The target is ribosome-binding factor A from the Terrabacteria group.

Target sequence: MSQQRADRVAEAIKREISDLIQQGRIKDVRVSGLISITDVEVSGDLHHAKVYVSIFGEPAAQQQTMEGLQSAVGFIRSVLGKNMTLRFTPELHFMLDQSAERFANIDALLNRIKQGEGEKTEGNEQSDEENPSDHP

Starting minibinder: HLSEEEVKALLYSLIFELIYKIQTGKATEEDVEELRERYNELAALDKKGEKKISSIFEDAVRYFLRLKNQ

A model of the two together, with the target as the first chain:
């Protein structure tokens, strides 16, 4: 089997699961709020799919949603099999994608930049040794 | 004047604040229009950042439309 086919199956899985979530078709109450499928990786033999999920919210809500998705995996696989006309439906492995939290930490960085000029000790340069870098 | 990195950080902050409003059901259509504008500005400055959050942006807009149709 080619890697090209696995990639196309992955793109189709991403689209189908995203549509299921956005249409509200997963009825487990733990699956709620803003949920995004950010990536899908399918094994070369098409038997396994890693599904990366971004969940906007507190860690407890993230855990609840992940548990709800796992509970609904049978339903999700059933829809994939029907809509994608697969000879066999891959096992789904849901993985929490926390890369969005790194972007959210930018607020903390901006706050330090805005406050740093007023709260840093500016008079500590006497003890500093010269450090040659690309700028001193 | 703001550096390019400071502009990017502000855009991320604004984008996620608007997404938070969408998640909590408090967003207006004007908020979604602003989200789209800020996302487009990010795309012009930081292609890597745009690619990292593109799915989240699209899903936030779809989520807003779903909430408004309830």
């Amino acid at each position: 089997m080619s890697q090209q086919r696995a990639d196309r199956v992955a793109e189709a899985i991403k689209r189908e699961i995203s549509d299921l979530i956005q249409q509200g078709r997963i009825k487990d109450v733990r699956v709620s709020g803003l949920i995004s499928i950010t990536d899908v990786e399918v094994s070369g033999d098409l038997h396994h799919a890693k599904v990366y999920v971004s969940i906007f919210g507190e860690p407890a809500a993230q855990q609840q949603t992940m548990e709800g998705l796992q509970s609904a995996v049978g339903f999700i696989r059933s829809v994939l099999g029907k809509n994608m006309t697969l000879r066999f439906t891959p096992e789904l492995h849901f993985m929490l994608d926390q890369s969005a939290e790194r972007f959210a930490n930018i607020d903390a960085l901006l706050n330090r930049i805005k406050q740093g000029e007023g709260e840093k000790t500016e008079g500590n340069e006497q003890s500093d040794e010269e450090n040659p870098s690309d700028h001193p | 004047h703001l550096s390019e990195e400071e502009v990017k950080a502000l855009l991320y902050s604004l984008i996620f604040e608007l997404i938070y409003k969408i998640q909590t059901g408090k967003a207006t259509e004007e908020d979604v229009e602003e989200l789209r504008e800020r996302y487009n500005e990010l795309a012009a400055l930081d292609k890597k950042g745009e690619k990292k959050i593109s799915s989240i942006f699209e899903d936030a807009v779809r989520y807003f439309l779903r909430l408004k149709n309830q």

All structures and binding outcomes here are computed predictions, and none has been measured.

Problem: Would I regret ordering the binder mutant Y12F/F16Y/D59F/Y63E?

Solution: Probably; predicted binding is far worse, and the starting design remains the baseline. On binder helix 1, Y12 lies against target F103 and I106, and F16 against target F56 and F103. On helix 3, D59 hydrogen-bonds to target S36, while Y63 covers target G33 and L34. The mutant cannot be placed reliably, and no single mutation can be blamed.

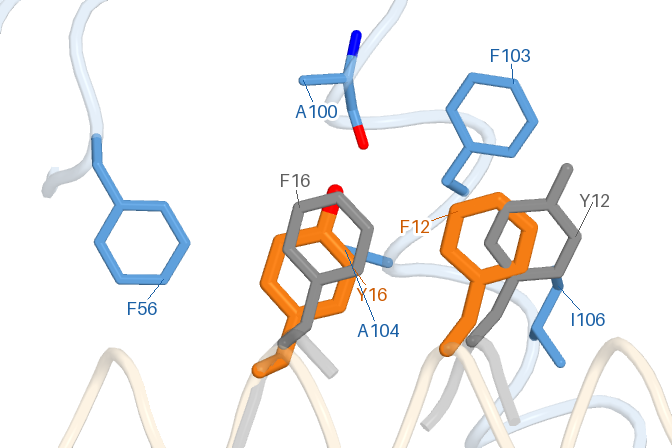
F16Y and Y12F overlaid on the baseline pose, with old side chains gray, new ones orange, and target residues, including F56, F103 and I106, blue. Each close-up shows one of several predicted models, with close polar atoms joined by dashes; the discussion ignores those that don't recur across predictions.

Problem: Verdict on E6N/Y12R/F16L/Y63F?

Solution: Strongly detrimental, by prediction. Binder E6 only grazes target L110 and I113, but the other mutations alter the rings that meet target F56, F103 and L34. No dependable bound structure emerges to show which change matters.

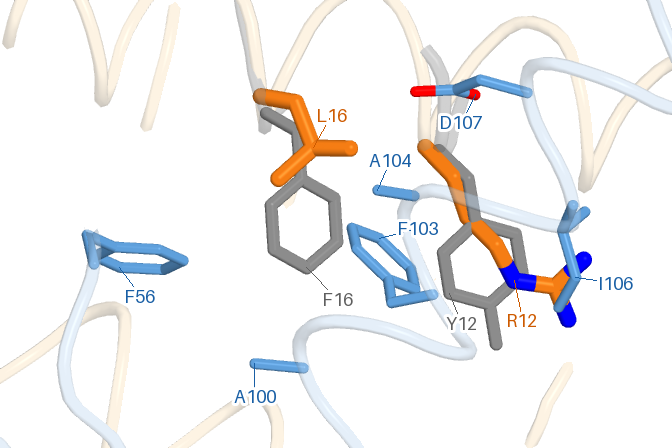
F16L and Y12R beside target F56, F103 and I106.

Problem: Does I56E bind less or more avidly than the baseline?

Solution: Far less avidly, the prediction says. Binder I56, on helix 3, rests against S54 in a target strand, whereas the mutant finds no convincing placement. A likely reason is the cost of stripping water from a charged glutamate where a hydrophobic side chain fits.

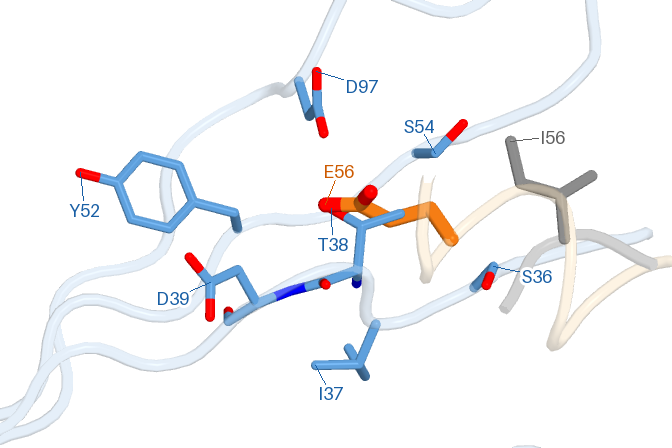
I56E overlaid on the baseline pose, near target T38, D39 and S54.

Problem: Give a verdict on L65E: tighter, looser or the same?

Solution: About the same in the model, so it is not kept. Neither leucine nor glutamate at this helix 3 position steadily touches the target, which probably explains the tolerance. Elsewhere, binder A9 loses contact with target L110 at no evident cost.

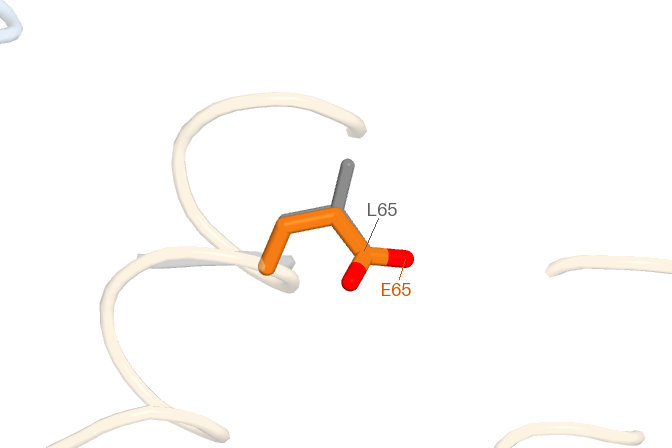
L65E, with no target residue near enough to draw.

Problem: Is Q23A something I'd regret ordering?

Solution: No, predicted binding improves greatly, and this mutant becomes the baseline. Binder Q23, on helix 1, touches target L34 and F56 and hydrogen-bonds to the latter's backbone. Alanine retains only the L34 contact. Binder A9 and I56 also lose their respective contacts with target L110 and S54. These losses do not explain the gain. Perhaps a small, helix-favoring residue fits more easily than a flexible polar one, even at the price of a hydrogen bond.

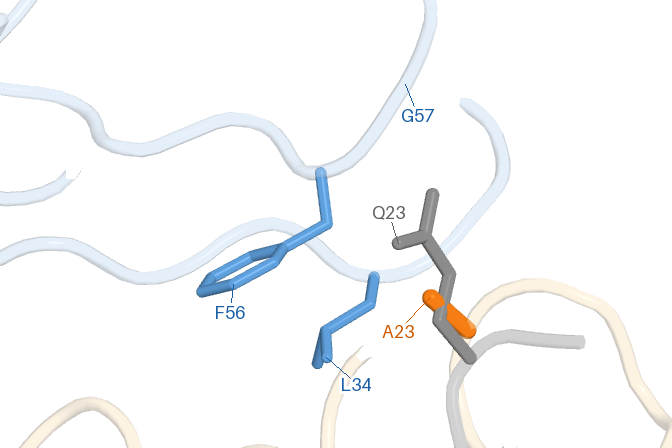
Q23A beside target L34, F56 and G57.

Problem: Verdict on E17K?

Solution: Roughly neutral, as computed, and the baseline stands. The charge reverses at a helix 1 position where neither residue holds a steady target contact. Binder K52 gains a salt bridge to target D97 and a hydrogen bond to target S99, so extra contacts need not mean better predicted binding.

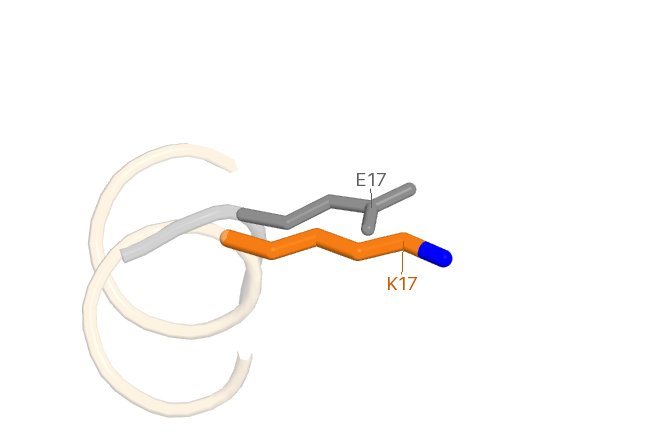
E17K, with no target residue within drawing range.

Problem: Can you tell me whether I53P/R62T binds less or more avidly than the baseline?

Solution: It is expected to bind much less avidly. On helix 3, I53 meets target F103, and R62 forms a salt bridge with target D19 while leaning on target Q22. The mutant has no trustworthy pose. Proline may distort the helix, and threonine cannot supply the salt bridge, but their effects are not separated.

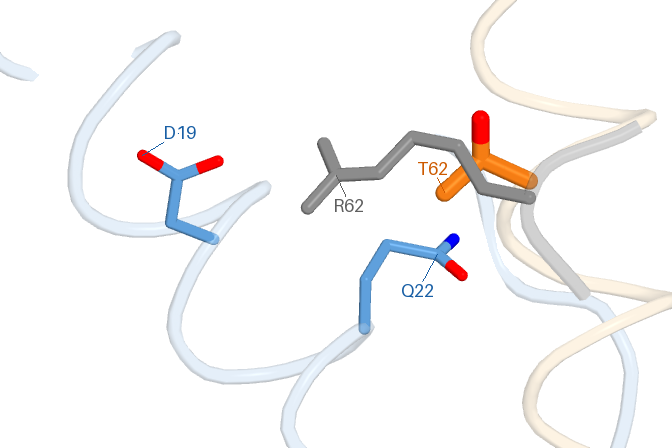
R62T overlaid on the baseline pose, with target D19 and Q22.

Problem: Is binding with F16I tighter, looser or the same?

Solution: Far looser in the prediction. Binder F16 spans target F56 and F103, but isoleucine reaches only F56 and the pose shifts. Binder K52 picks up target T38 and D97, while binder S55 loses its backbone hydrogen bond to target S36, and helix 1 loses contacts with target L110 and I113. In this background, the ring appears to help hold the binder in register.

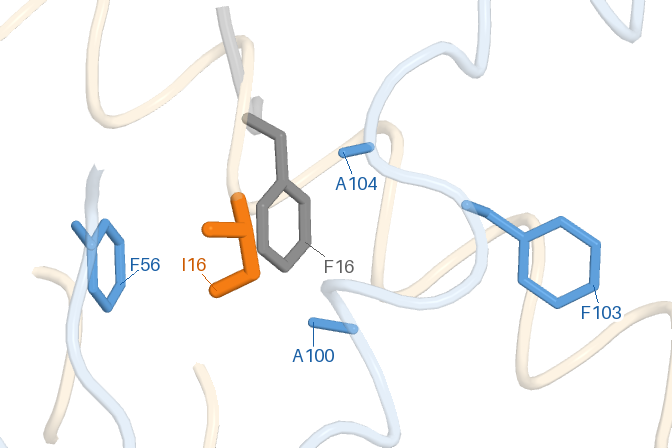
F16I among target F56, A100, F103 and A104.

Problem: Would I regret ordering Y12A/I19V/I53L/Y63F?

Solution: Probably; modelled binding falls steeply. Binder Y12 and I53 both touch target F103, binder I19 touches target F56, and binder Y63 covers target G33 and L34. Trimming or reshaping them together may leave too poor a hydrophobic fit, though the mutant's placement is too uncertain to confirm this.

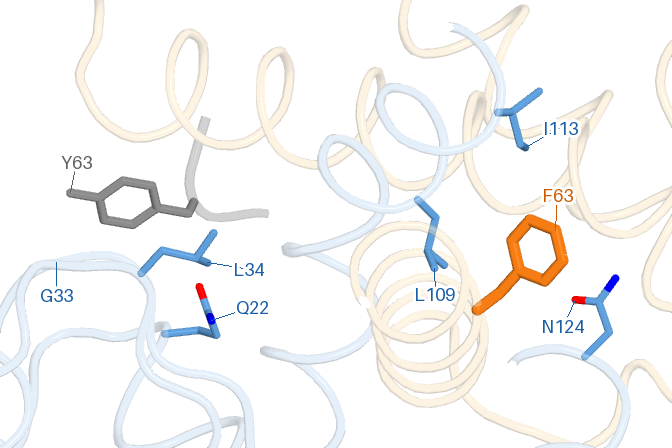
Y63F overlaid on the baseline pose, near target Q22, G33 and L34.

Problem: Verdict on Y20E/I53S?

Solution: Predicted to be highly detrimental. Binder Y20, on helix 1, only brushes target G57, while binder I53 sits against target F103. The mutant yields no credible complex. Both mutations remove nonpolar surface, and either could be responsible.

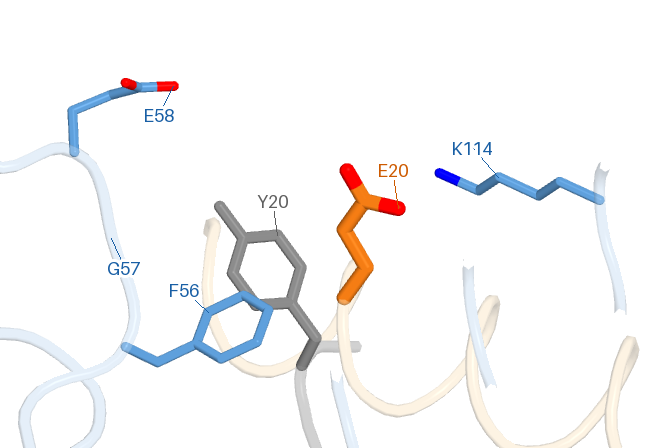
Y20E near target F56, G57 and E58.

Problem: Does Y63Q hold the target less or more avidly than the baseline?

Solution: Much less avidly, as modelled. Tyrosine covers target G33 and L34, whereas glutamine keeps only L34. Hydrogen bonds from binder R66 to the target I21 backbone and from binder S13 to target D107 also disappear. Glycine leaves its backbone exposed, so this loop plausibly suits a flat ring better than a flexible amide.

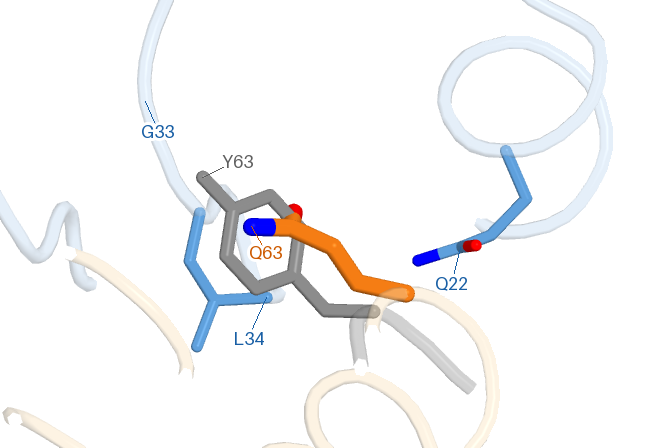
Y63Q beside target Q22, G33 and L34.

Problem: Give a verdict on F16V: tighter, looser or the same?

Solution: Looser, by computation, so the baseline still carries only Q23A. Valine gives up target F56 and F103 and merely skims target A100 and A104, suggesting that it is too short to replace the ring. Binder K52 gains target T38 and D97, but the losses elsewhere include the salt bridge from binder R62 to target D19.

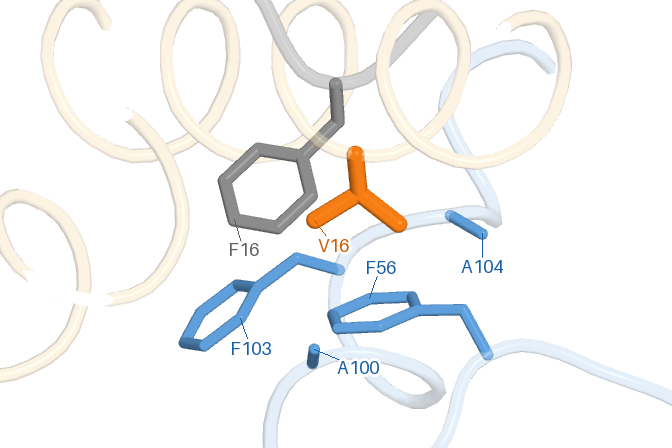
F16V among target F56, A100, F103 and A104.

Problem: Is Y12R/F16I/D46S/Y63F an order I'd regret?

Solution: No, it improves predicted binding, and all four mutations join the baseline. Binder R12 keeps target F103 but lets go of I106. Binder I16 now nestles against target A100, F103 and A104. Binder F63 still covers target G33 and L34, and position 46, on helix 2, has no steady contact before or after. Binder L10 moves from target L110 to L109, binder S13 switches its hydrogen bond from target D107 to the F103 backbone, and binder K52 pairs with target D97.

F16I alone is strongly unfavorable, so its companions seem to let helix 1 settle differently. None can be credited individually, especially as Y12R and Y63F also occur in unfavorable combinations.

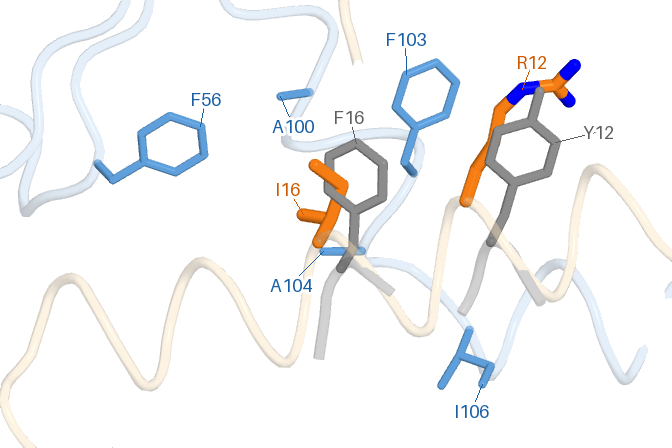
F16I and Y12R with target F56, A100, F103, A104 and I106.

Problem: Verdict on R12Y/F63W?

Solution: Severely detrimental in the model. Binder position 12 still touches target F103, and position 63 still covers target G33 and L34. Target F103 loses binder I53 and gains packing from binder S13, modest changes that hardly explain the drop. Tryptophan may be too bulky, or binder I16 may work better alongside arginine.

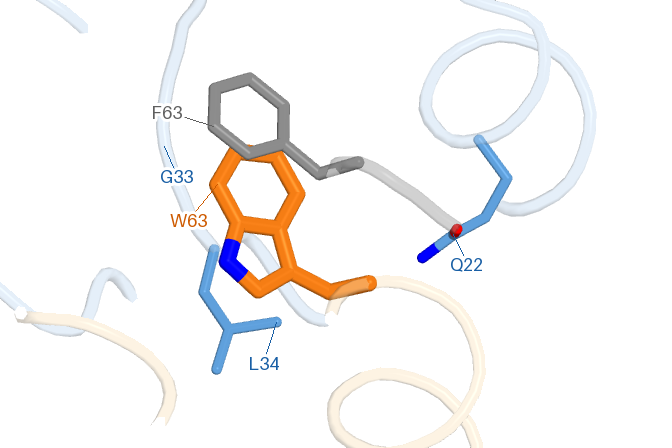
F63W beside target Q22, G33 and L34.

Problem: May I ask whether I56H binds less or more avidly than the baseline?

Solution: Far less avidly, by prediction. In this baseline, binder I56 fits against target T38 and F56; with histidine, no reliable pose is found. Together with I56E, this suggests that the site needs an aliphatic side chain and tolerates polar ones poorly.

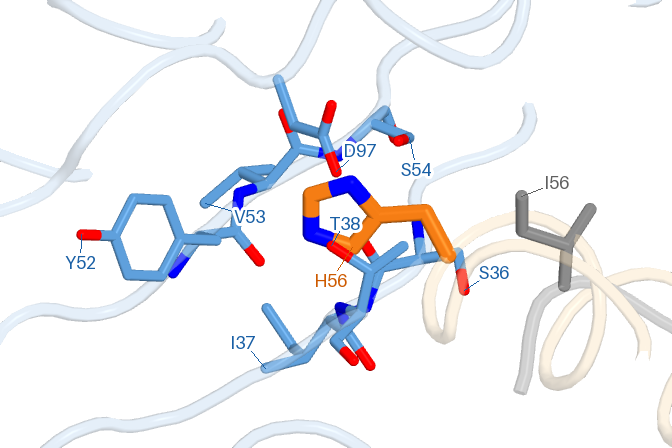
I56H overlaid on the baseline pose, near target S36, T38 and S54.

Problem: Tighter, looser or the same with K51I/R66K?

Solution: Much looser, as computed. On helix 3, K51 forms a salt bridge with target D39, and R66 hydrogen-bonds to the target Q22 backbone. Isoleucine removes the charge, while lysine lacks arginine's reach and broad hydrogen-bonding group. Either might explain why the mutant has no well-defined placement.

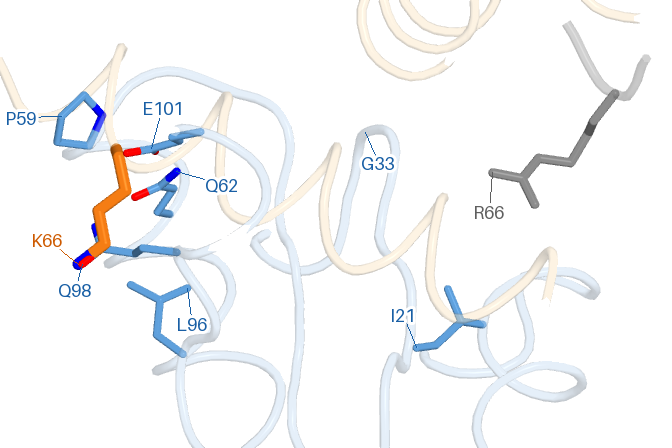
R66K overlaid on the baseline pose, with target residues including I21 and G33.

Problem: Would I regret ordering E17K/I19T?

Solution: No, binding is predicted to improve, and both mutations are kept. Binder K17 only grazes target A104, and T19 touches target F56 as isoleucine does. Along helix 1, S13 moves its hydrogen bond from the backbone of target F103 to that of A104, and E6 gains target L109, while A9 and L10 each shed some packing. The earlier neutrality of E17K hints at a role for I19T, but that baseline differs, so the credit remains uncertain.

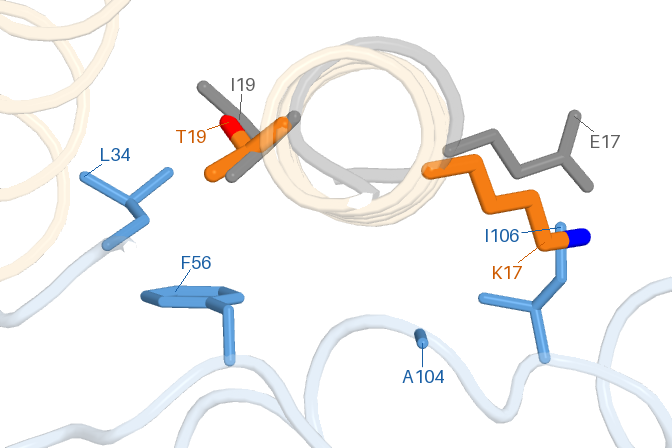
I19T and E17K with target L34, F56, A104 and I106.

This last mutant is the best design overall. It carries Y12R/F16I/E17K/I19T/Q23A/D46S/Y63F, has a confidently modelled interface, and is predicted to bind far better than the start.

Final sequence: HLSEEEVKALLRSLIIKLTYKIATGKATEEDVEELRERYNELAALSKKGEKKISSIFEDAVRFFLRLKNQ

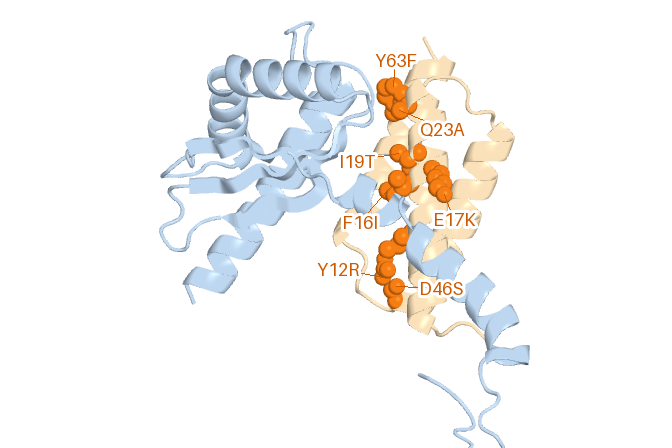
The final complex, with the target pale blue, the binder pale orange, and side chains that differ from the start as orange spheres.

The predictions favor a binder whose helices 1 and 3 cover target L34, F56 and F103 with mostly nonpolar side chains. That means a small alanine at binder position 23, isoleucine at 56, and phenylalanine or tyrosine at 63. Keeping I53 also looks prudent, although it is changed only in combinations. Position 16 calls for a hydrophobic residue matched to its neighbors: phenylalanine in the earlier background, isoleucine alongside R12, S46 and F63. K17 and T19 are favored as a pair.

Around this core, the favored design pairs binder K51, K52 and R62 with target D39, D97 and D19, respectively, and binder S13, S55, D59 and R66 supply hydrogen bonds. The predictions argue against glutamate or histidine at binder position 56, glutamine at 63, and shrinking F16 on its own. Less directly, they discourage proline in helix 3 and removing that helix's positive charges where they face the target.